Substitutions in a minibinder against a LysR family regulator

A tryptophan at the end of a strand is the landmark of this site on a LysR family transcriptional regulator from Pseudomonadota. The site also offers a largely nonpolar patch, several polar side chains and backbone groups available for hydrogen bonding. All structures and outcomes here are computed predictions, and none has been checked by experiment.

The target sequence is: MDHWAEIRMFLAVAEGGTVRAAANALSVNHATVIRGVARLEERLGSTLFDKMPSGYRLTEAGAEIVEQARMMESAASRIEAKAFGHDQKVSGVVRLTLPASFATDLLMPSLAMFKAAFPDIALEVIASLELANLGNREADVALRVVVSEDALPETLYGSRLCGFYSAYYCHRLFLQGHTTPAAWLLWHDAPAPTSWQPSGGINVSQTPVRFTETRSQFEAARAGMGITIAPCFLGDADPLLTRVPGGPVSHHGDIWLLTHEDTRRTKRVRLLCDHLRGAILGLAPRLEGRGVRDPLGIGKANAPD

The starting 64-residue minibinder is: MSMTEEEMEKFLKKLEKRYGKEFREIMKKGKHVAEDLLDLMINHFDYIMAFEHYEPLLEYFAKR

Folding the sequences together gives this model.
Amino acid sequence: MDHWAEIRMFLAVAEGGTVRAAANALSVNHATVIRGVARLEERLGSTLFDKMPSGYRLTEAGAEIVEQARMMESAASRIEAKAFGHDQKVSGVVRLTLPASFATDLLMPSLAMFKAAFPDIALEVIASLELANLGNREADVALRVVVSEDALPETLYGSRLCGFYSAYYCHRLFLQGHTTPAAWLLWHDAPAPTSWQPSGGINVSQTPVRFTETRSQFEAARAGMGITIAPCFLGDADPLLTRVPGGPVSHHGDIWLLTHEDTRRTKRVRLLCDHLRGAILGLAPRLEGRGVRDPLGIGKANAPD
Amino acid sequence: MSMTEEEMEKFLKKLEKRYGKEFREIMKKGKHVAEDLLDLMINHFDYIMAFEHYEPLLEYFAKR
Repeated sequence: MDHWAEIRMFLAVAEGGTVRAAANALSVNHATVIRGVARLEERLGSTLFDKMPSGYRLTEAGAEIVEQARMMESAASRIEAKAFGHDQKVSGVVRLTLPASFATDLLMPSLAMFKAAFPDIALEVIASLELANLGNREADVALRVVVSEDALPETLYGSRLCGFYSAYYCHRLFLQGHTTPAAWLLWHDAPAPTSWQPSGGINVSQTPVRFTETRSQFEAARAGMGITIAPCFLGDADPLLTRVPGGPVSHHGDIWLLTHEDTRRTKRVRLLCDHLRGAILGLAPRLEGRGVRDPLGIGKANAPD
Repeated sequence: MSMTEEEMEKFLKKLEKRYGKEFREIMKKGKHVAEDLLDLMINHFDYIMAFEHYEPLLEYFAKR
């Protein structure tokens, strides 16, 4: 369909930042991408990009439709995967590197679904944290939190999927009239927060508890010891924990899906990337800390600031 | 609040002990040091440590 092809080109430019990156991603020439985007803009009656010397930047209109375009691409990829699984078997090794917390606490159900859909792909899940693994071809696909895209190596191809946010958490008992003071739970030499104070009747102990290991600090909050900062995807999902009233929700980087130029067109690599894109976009509310409802805050969802 | 320069230098020594070669390569590169250290910590299961030092690291290296 002309409409879907044009939307694919729009999305490829939005995610690649340039017509060249989009043309490479789609295996078409530059002119095809330029014409496709121009035709979509004509059909919609809106300019979707500002054309800059450094590349293409989304307009307000472009930003409003990009999420819908991502959903269409994910659906198309799932159709291809289902059809391909019936007609041909895709095989070979695909090496995925990601933060260990993403593997253990977020994505393993999605990876299990991928393995079930493509049983002949030898998926290797590598909790390695070096970008050199992707550059050394020791990994084919990386999911990473990236604090600044300017720091990304020029040799990697990728797109931003969503933001990565934190909030403050404590045991639910502290909101139920619990009279024991909550300690600040802090990394060994980290300063206590000073830009905000807990509300909701929480009394804060004068003496913090300090840790040299992140997992222990999170578990201390689960045990009712006090208040910790944590990623929203962990804290919001924990049945023992609740957000500390008055605490901020803070942005700490973006989640990127990264591939190497040499392997990014390989079908097994593309299939994993399409699957992960869909999975992360579906989890974006949780990663960004959106959609957490306070029962006392009727009709209002928590949102990242 | 923010960390003093002395506190940050002590923290950076702890990061070197914890991450070794990876830390030294980031410091040798000299560009985007704060962001690369934050990336290192977040992607090594040390995300709480990274969150707690996020602003201080950015502030310390912005002076360079």

Each candidate is made from the best design so far, the incumbent, and compared with it. Substituted residues always belong to the binder, and the partners they touch belong to the target.

The first candidate is Ile48→Pro in helix 4, where isoleucine rests against the target's Thr214, Gln217 and Ile229. Predicted binding improves over the incumbent, and the substitution is kept. Proline retains Thr214 and Gln217 but gives up Ile229, while the binder's Tyr47 gains a hydrogen bond to Ser101. Proline often suits the first turn of a helix, so it may steady this segment and position its neighbor.

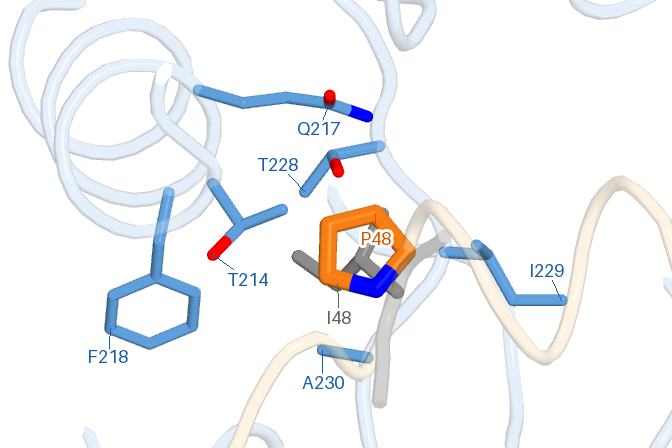
Ile48→Pro near Thr214, Gln217 and Ile229, with the old side chain gray, the new one orange and target residues blue. Each close-up shows one of several predicted models, with close polar atoms joined by dashes; a bond that most other predictions lack is treated as absent in the text.

The binder is next changed by Arg18→Lys and Arg64→Lys. Arg18, in helix 1, hydrogen-bonds to the backbone of Thr212, while the terminal Arg64 has no lasting partner. What follows is a predicted impairment, so both arginines stay. Neither lysine holds a target contact. The shorter side chain at 18 probably cannot maintain the backbone bond, though the pair does not isolate that effect.

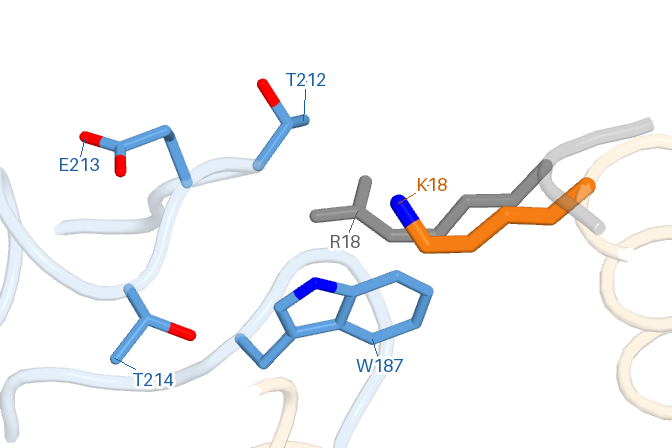
Arg18→Lys beside the target's Trp187, Thr212 and Thr214.

His44→Ile replaces a helix 3 residue that leans on Leu129. The computed verdict is a much poorer binder, and it is set aside. No reliable bound arrangement emerges, so there are no new contacts to explain the loss.

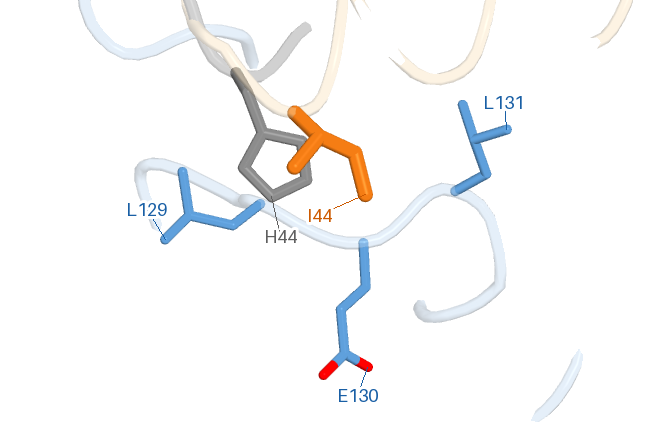
His44→Ile with the target's Leu129, Glu130 and Leu131.

Glu35→Val and Asp39→Trp come together in helix 3. Glu35 touches Val147 and Ser148, while Asp39 lies against Val146 and Val147 and hydrogen-bonds to the latter's backbone. The pair is strongly unfavorable for predicted binding and is dropped. The binder cannot be placed with confidence. Tryptophan may be too bulky here, or the branched valine may unsettle the helix.

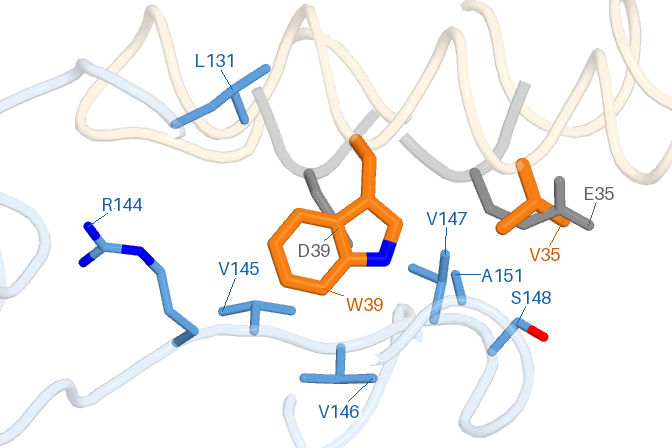
Glu35→Val and Asp39→Trp near the target's Val146, Val147 and Ser148.

With Tyr54→Leu, a helix 4 ring that meets Val147 and His252 becomes an aliphatic side chain. Modelled binding deteriorates sharply, and the incumbent stands. The complex has no dependable geometry. Leucine's forked shape may fit poorly, but this alone does not show that the position needs a ring.

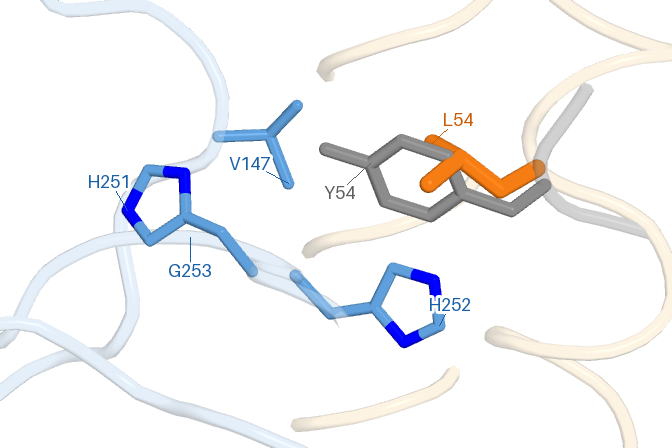
Tyr54→Leu, overlaid on the earlier design's pose, near the target's Val147 and His252.

Another helix 4 substitution is Glu52→Val. The glutamate touches Leu186, Ala190 and Ile229, and hydrogen-bonds to Gln217 and the backbone of Trp187. The expected result is weaker binding, so glutamate stays. Valine reaches only Ala190 and Pro191, and the binder's Lys14 and Asp46 lose hydrogen bonds to His188 and Thr214, respectively. A short nonpolar side chain cannot replace the carboxylate's bonds, which is the likely cost.

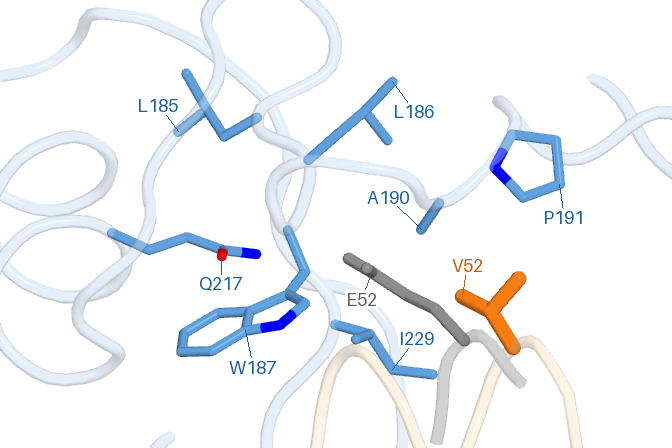
Glu52→Val among the target's Trp187, Ala190, Pro191 and Gln217.

Asn43→Phe alters a helix 3 residue that contacts Arg144 and hydrogen-bonds to the backbone of Val145. The prediction is an impaired binder, which is not kept. The ring spreads across Leu98, Pro99, Ala127, Ser128, Leu129 and Arg144, but the backbone bond is gone. Covering more surface apparently does not make up for a well-placed polar link to the target's strand.

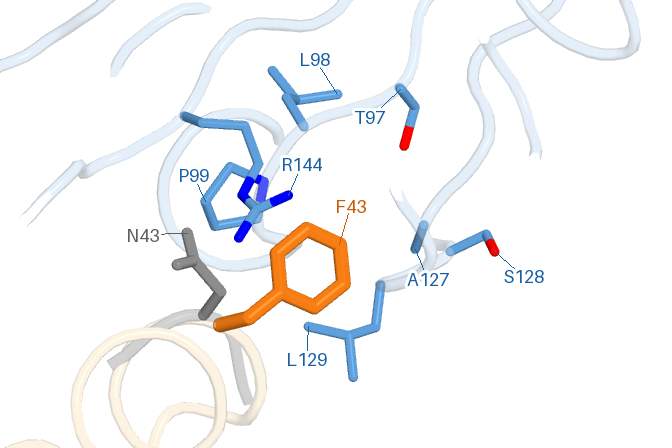
Asn43→Phe with the target's Leu98, Pro99, Leu129 and Arg144.

Glu35→Arg with Asn43→Gly changes both the residue beside Val147 and Ser148 and the one bonded to Val145. This is computed to be highly unfavorable for binding, and the incumbent remains. No trustworthy complex results. Glycine removes the amide and tends to loosen helices, but the charge reversal at 35 could also contribute.

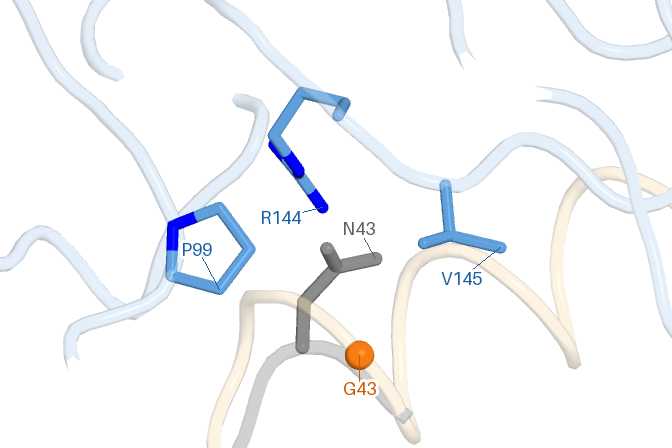
Asn43→Gly, superimposed on the earlier design's pose, with the target's Pro99, Arg144 and Val145.

Phe45→Gly and Tyr54→Ser replace two rings. Phe45, in the loop before helix 4, sits on Ala100 and Ser101, and Tyr54 on Val147 and His252. Predicted binding improves, and both substitutions carry forward. The backbone of Gly45 hydrogen-bonds to Thr214, Ser54 has no persistent partner, and the binder's Pro48 now reaches Trp187. Glycine may let the loop settle against the target, though neither substitution can be credited alone. In this combination, at least, the ring at 54 is dispensable.

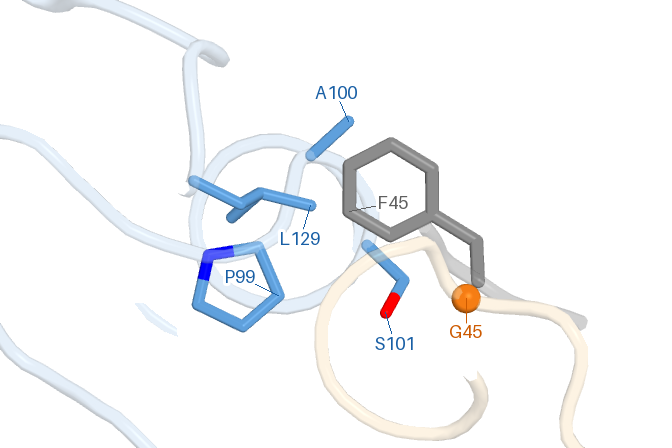
Phe45→Gly near the target's Pro99, Ala100 and Ser101.

The binder then takes Asn43→Asp and Glu52→Trp. Asn43 bonds to the Val145 backbone, and Glu52 to Gln217 and the Trp187 backbone. A severe loss of predicted binding follows, and the pair is discarded. With the binder's placement uncertain, the reasons are conjecture: aspartate lacks the amide's hydrogen bond donor, and tryptophan puts a large ring where a carboxylate fits.

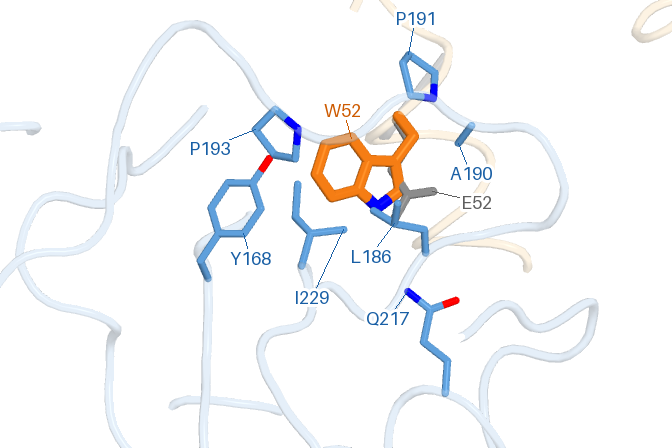
Glu52→Trp, laid over the earlier design's pose, among the target's Leu186, Ala190, Gln217 and Ile229.

Asp39→Phe is paired with His44→Asp. In the incumbent, Asp39 forms a salt bridge with Arg144 and touches Val147, while His44 only grazes Leu129. The modelled verdict is a roughly equivalent binder, so nothing is adopted. Phe39 lies against Leu131, Arg144, Val145 and Val146, and Asp44 against Leu129. New packing may offset the lost salt bridge, or the two substitutions may offset each other.

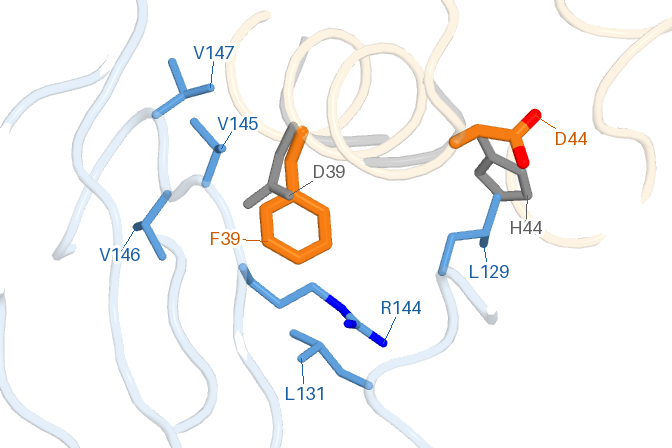
Asp39→Phe and His44→Asp with the target's Leu129, Leu131, Arg144 and Val146.

Asp36→Asn neutralizes a helix 3 residue that just brushes Ala151. It is favorable for predicted binding and joins the incumbent. Asparagine makes the same marginal contact, so the contacts do not explain the gain. One possibility is reduced repulsion from the target's Asp150.

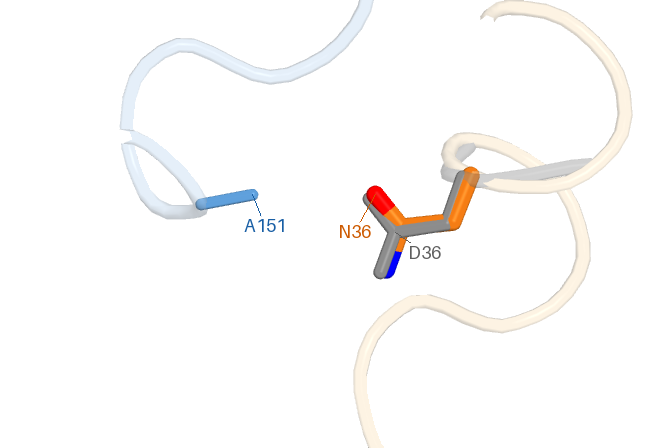
Asp36→Asn beside the target's Ala151.

Met49→Ile exchanges nonpolar side chains in helix 4, where methionine rests on Trp187. Computed binding holds about steady, and methionine is retained. Isoleucine touches both Trp187 and Thr214, and the binder's Phe11 and Lys14 gain contact with Trp187. However, its Asp39 salt bridge and Gly45 hydrogen bond disappear, so gains and losses plausibly cancel.

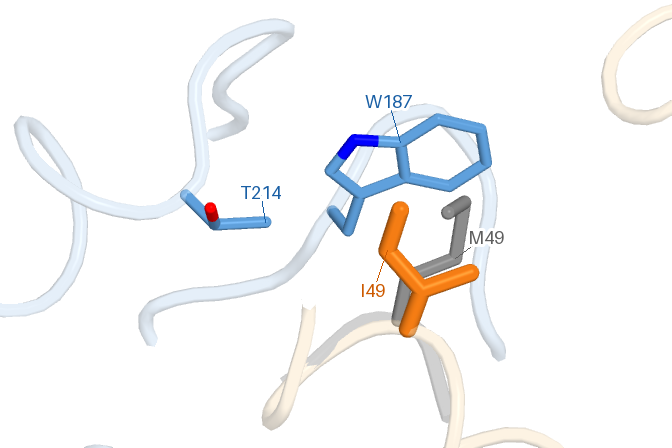
Met49→Ile next to the target's Trp187 and Thr214.

The next change is Arg18→Leu. Arginine now lies against Trp187 as well as bonding to the Thr212 backbone. The predicted consequence is a large impairment, and arginine stays. Leucine finds no stable partner, and the binder's Gly45 and Tyr47 lose their backbone hydrogen bonds to Thr214. Together with the lysine candidate, this suggests that arginine's reach and guanidinium group matter beyond its charge.

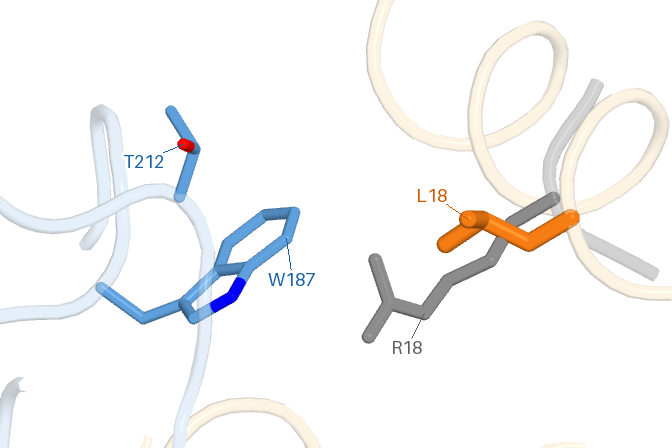
Arg18→Leu with the target's Trp187 and Thr212.

Tyr47→Phe removes a hydroxyl from helix 4. The tyrosine nestles against Ser101, Phe164, Pro231 and Leu234, hydrogen-bonding to Ser101 through its side chain and to Thr214 through its backbone. The verdict is a binder expected to be far weaker, and it is rejected. No convincing bound structure is obtained. Since the ring is preserved, the hydroxyl's bond to Ser101 is the likeliest missing piece.

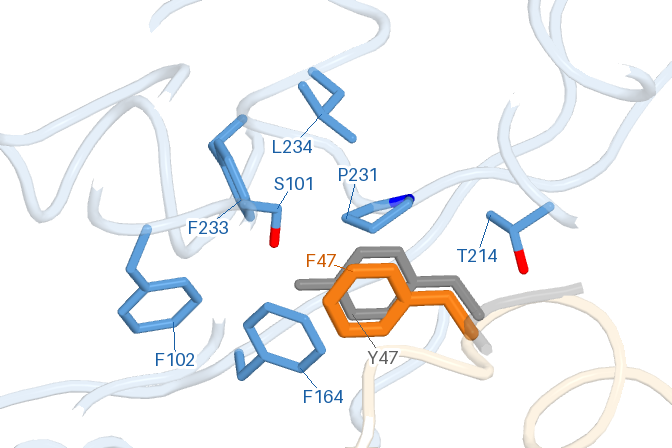
Tyr47→Phe among the target's Ser101, Phe164, Pro231 and Leu234.

Phe51→Ser, a helical turn further on, replaces a ring surrounded by Phe164, Ser166, Ile229, Ala230, Pro231 and His252. It is very unfavorable for modelled binding, so phenylalanine remains. Serine touches Ile229 and hydrogen-bonds to His252, but probably leaves most of this largely nonpolar pocket empty.

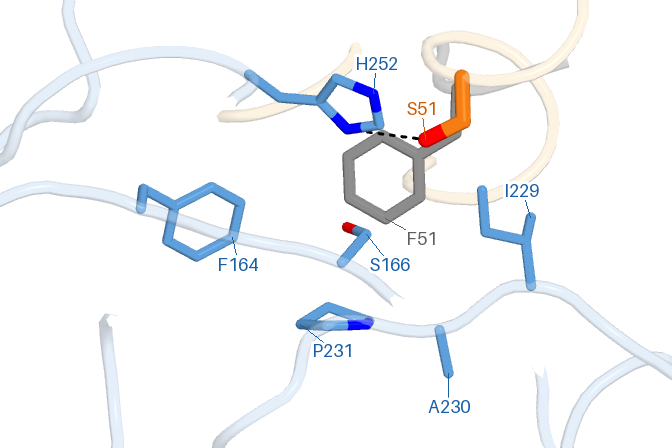
Phe51→Ser with the target's Phe164, Ile229, Pro231 and His252.

Asp39→Gln puts a longer, neutral side chain in place of the salt bridge partner of Arg144. Predicted binding is essentially unchanged, and the incumbent stays. Glutamine lies along Val146 and Val147 and hydrogen-bonds to the Val147 backbone, apparently an even trade for the salt bridge.

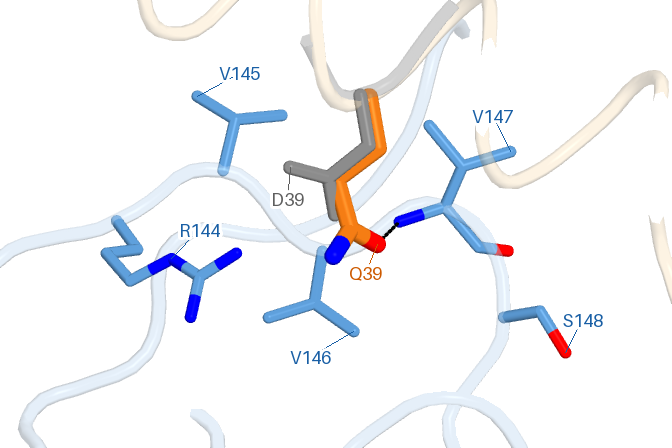
Asp39→Gln near the target's Arg144, Val146 and Val147.

The best design overall carries Asp36→Asn, Phe45→Gly, Ile48→Pro and Tyr54→Ser, and is predicted to bind far better than the start, with a confidently modelled interface. Its sequence is: MSMTEEEMEKFLKKLEKRYGKEFREIMKKGKHVAENLLDLMINHGDYPMAFEHSEPLLEYFAKR

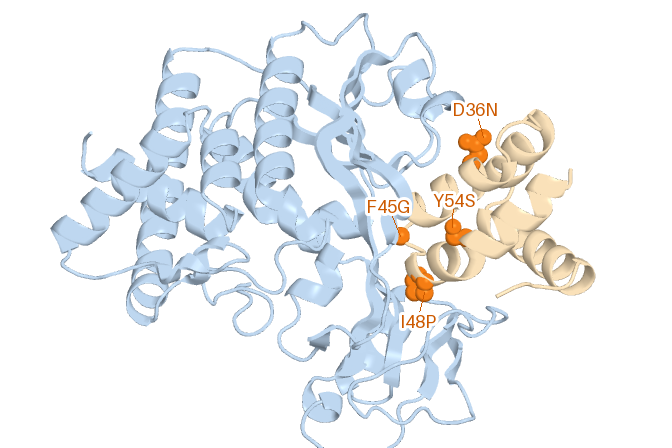
The whole final complex, with the target pale blue, the binder pale orange and side chains that differ from the start as orange spheres.

For this target, the predictions favor an interface built around the binder's helix 4. They call for tyrosine at 47 to reach the target's Ser101, a large nonpolar ring at 51 to fill the pocket by Phe164 and Pro231, and glutamate at 52 to bond with Gln217 and the Trp187 backbone. Outside that helix, they favor the binder's Arg18 and Asn43, which hydrogen-bond to the target's backbone at Thr212 and Val145. They also prefer proline at 48, a neutral amide at 36, and glycine at 45 together with serine at 54.

Binder positions 39 and 49 allow some freedom, with glutamine and isoleucine, respectively, about as good as the originals. The predictions argue against isoleucine at 44, leucine at 54, and valine at 35 combined with tryptophan at 39. Above all, they disfavor shrinking the ring at 51 to serine or trading the hydrogen-bonding groups at 18, 43, 47 and 52 for nonpolar ones, even when the replacement touches more of the target.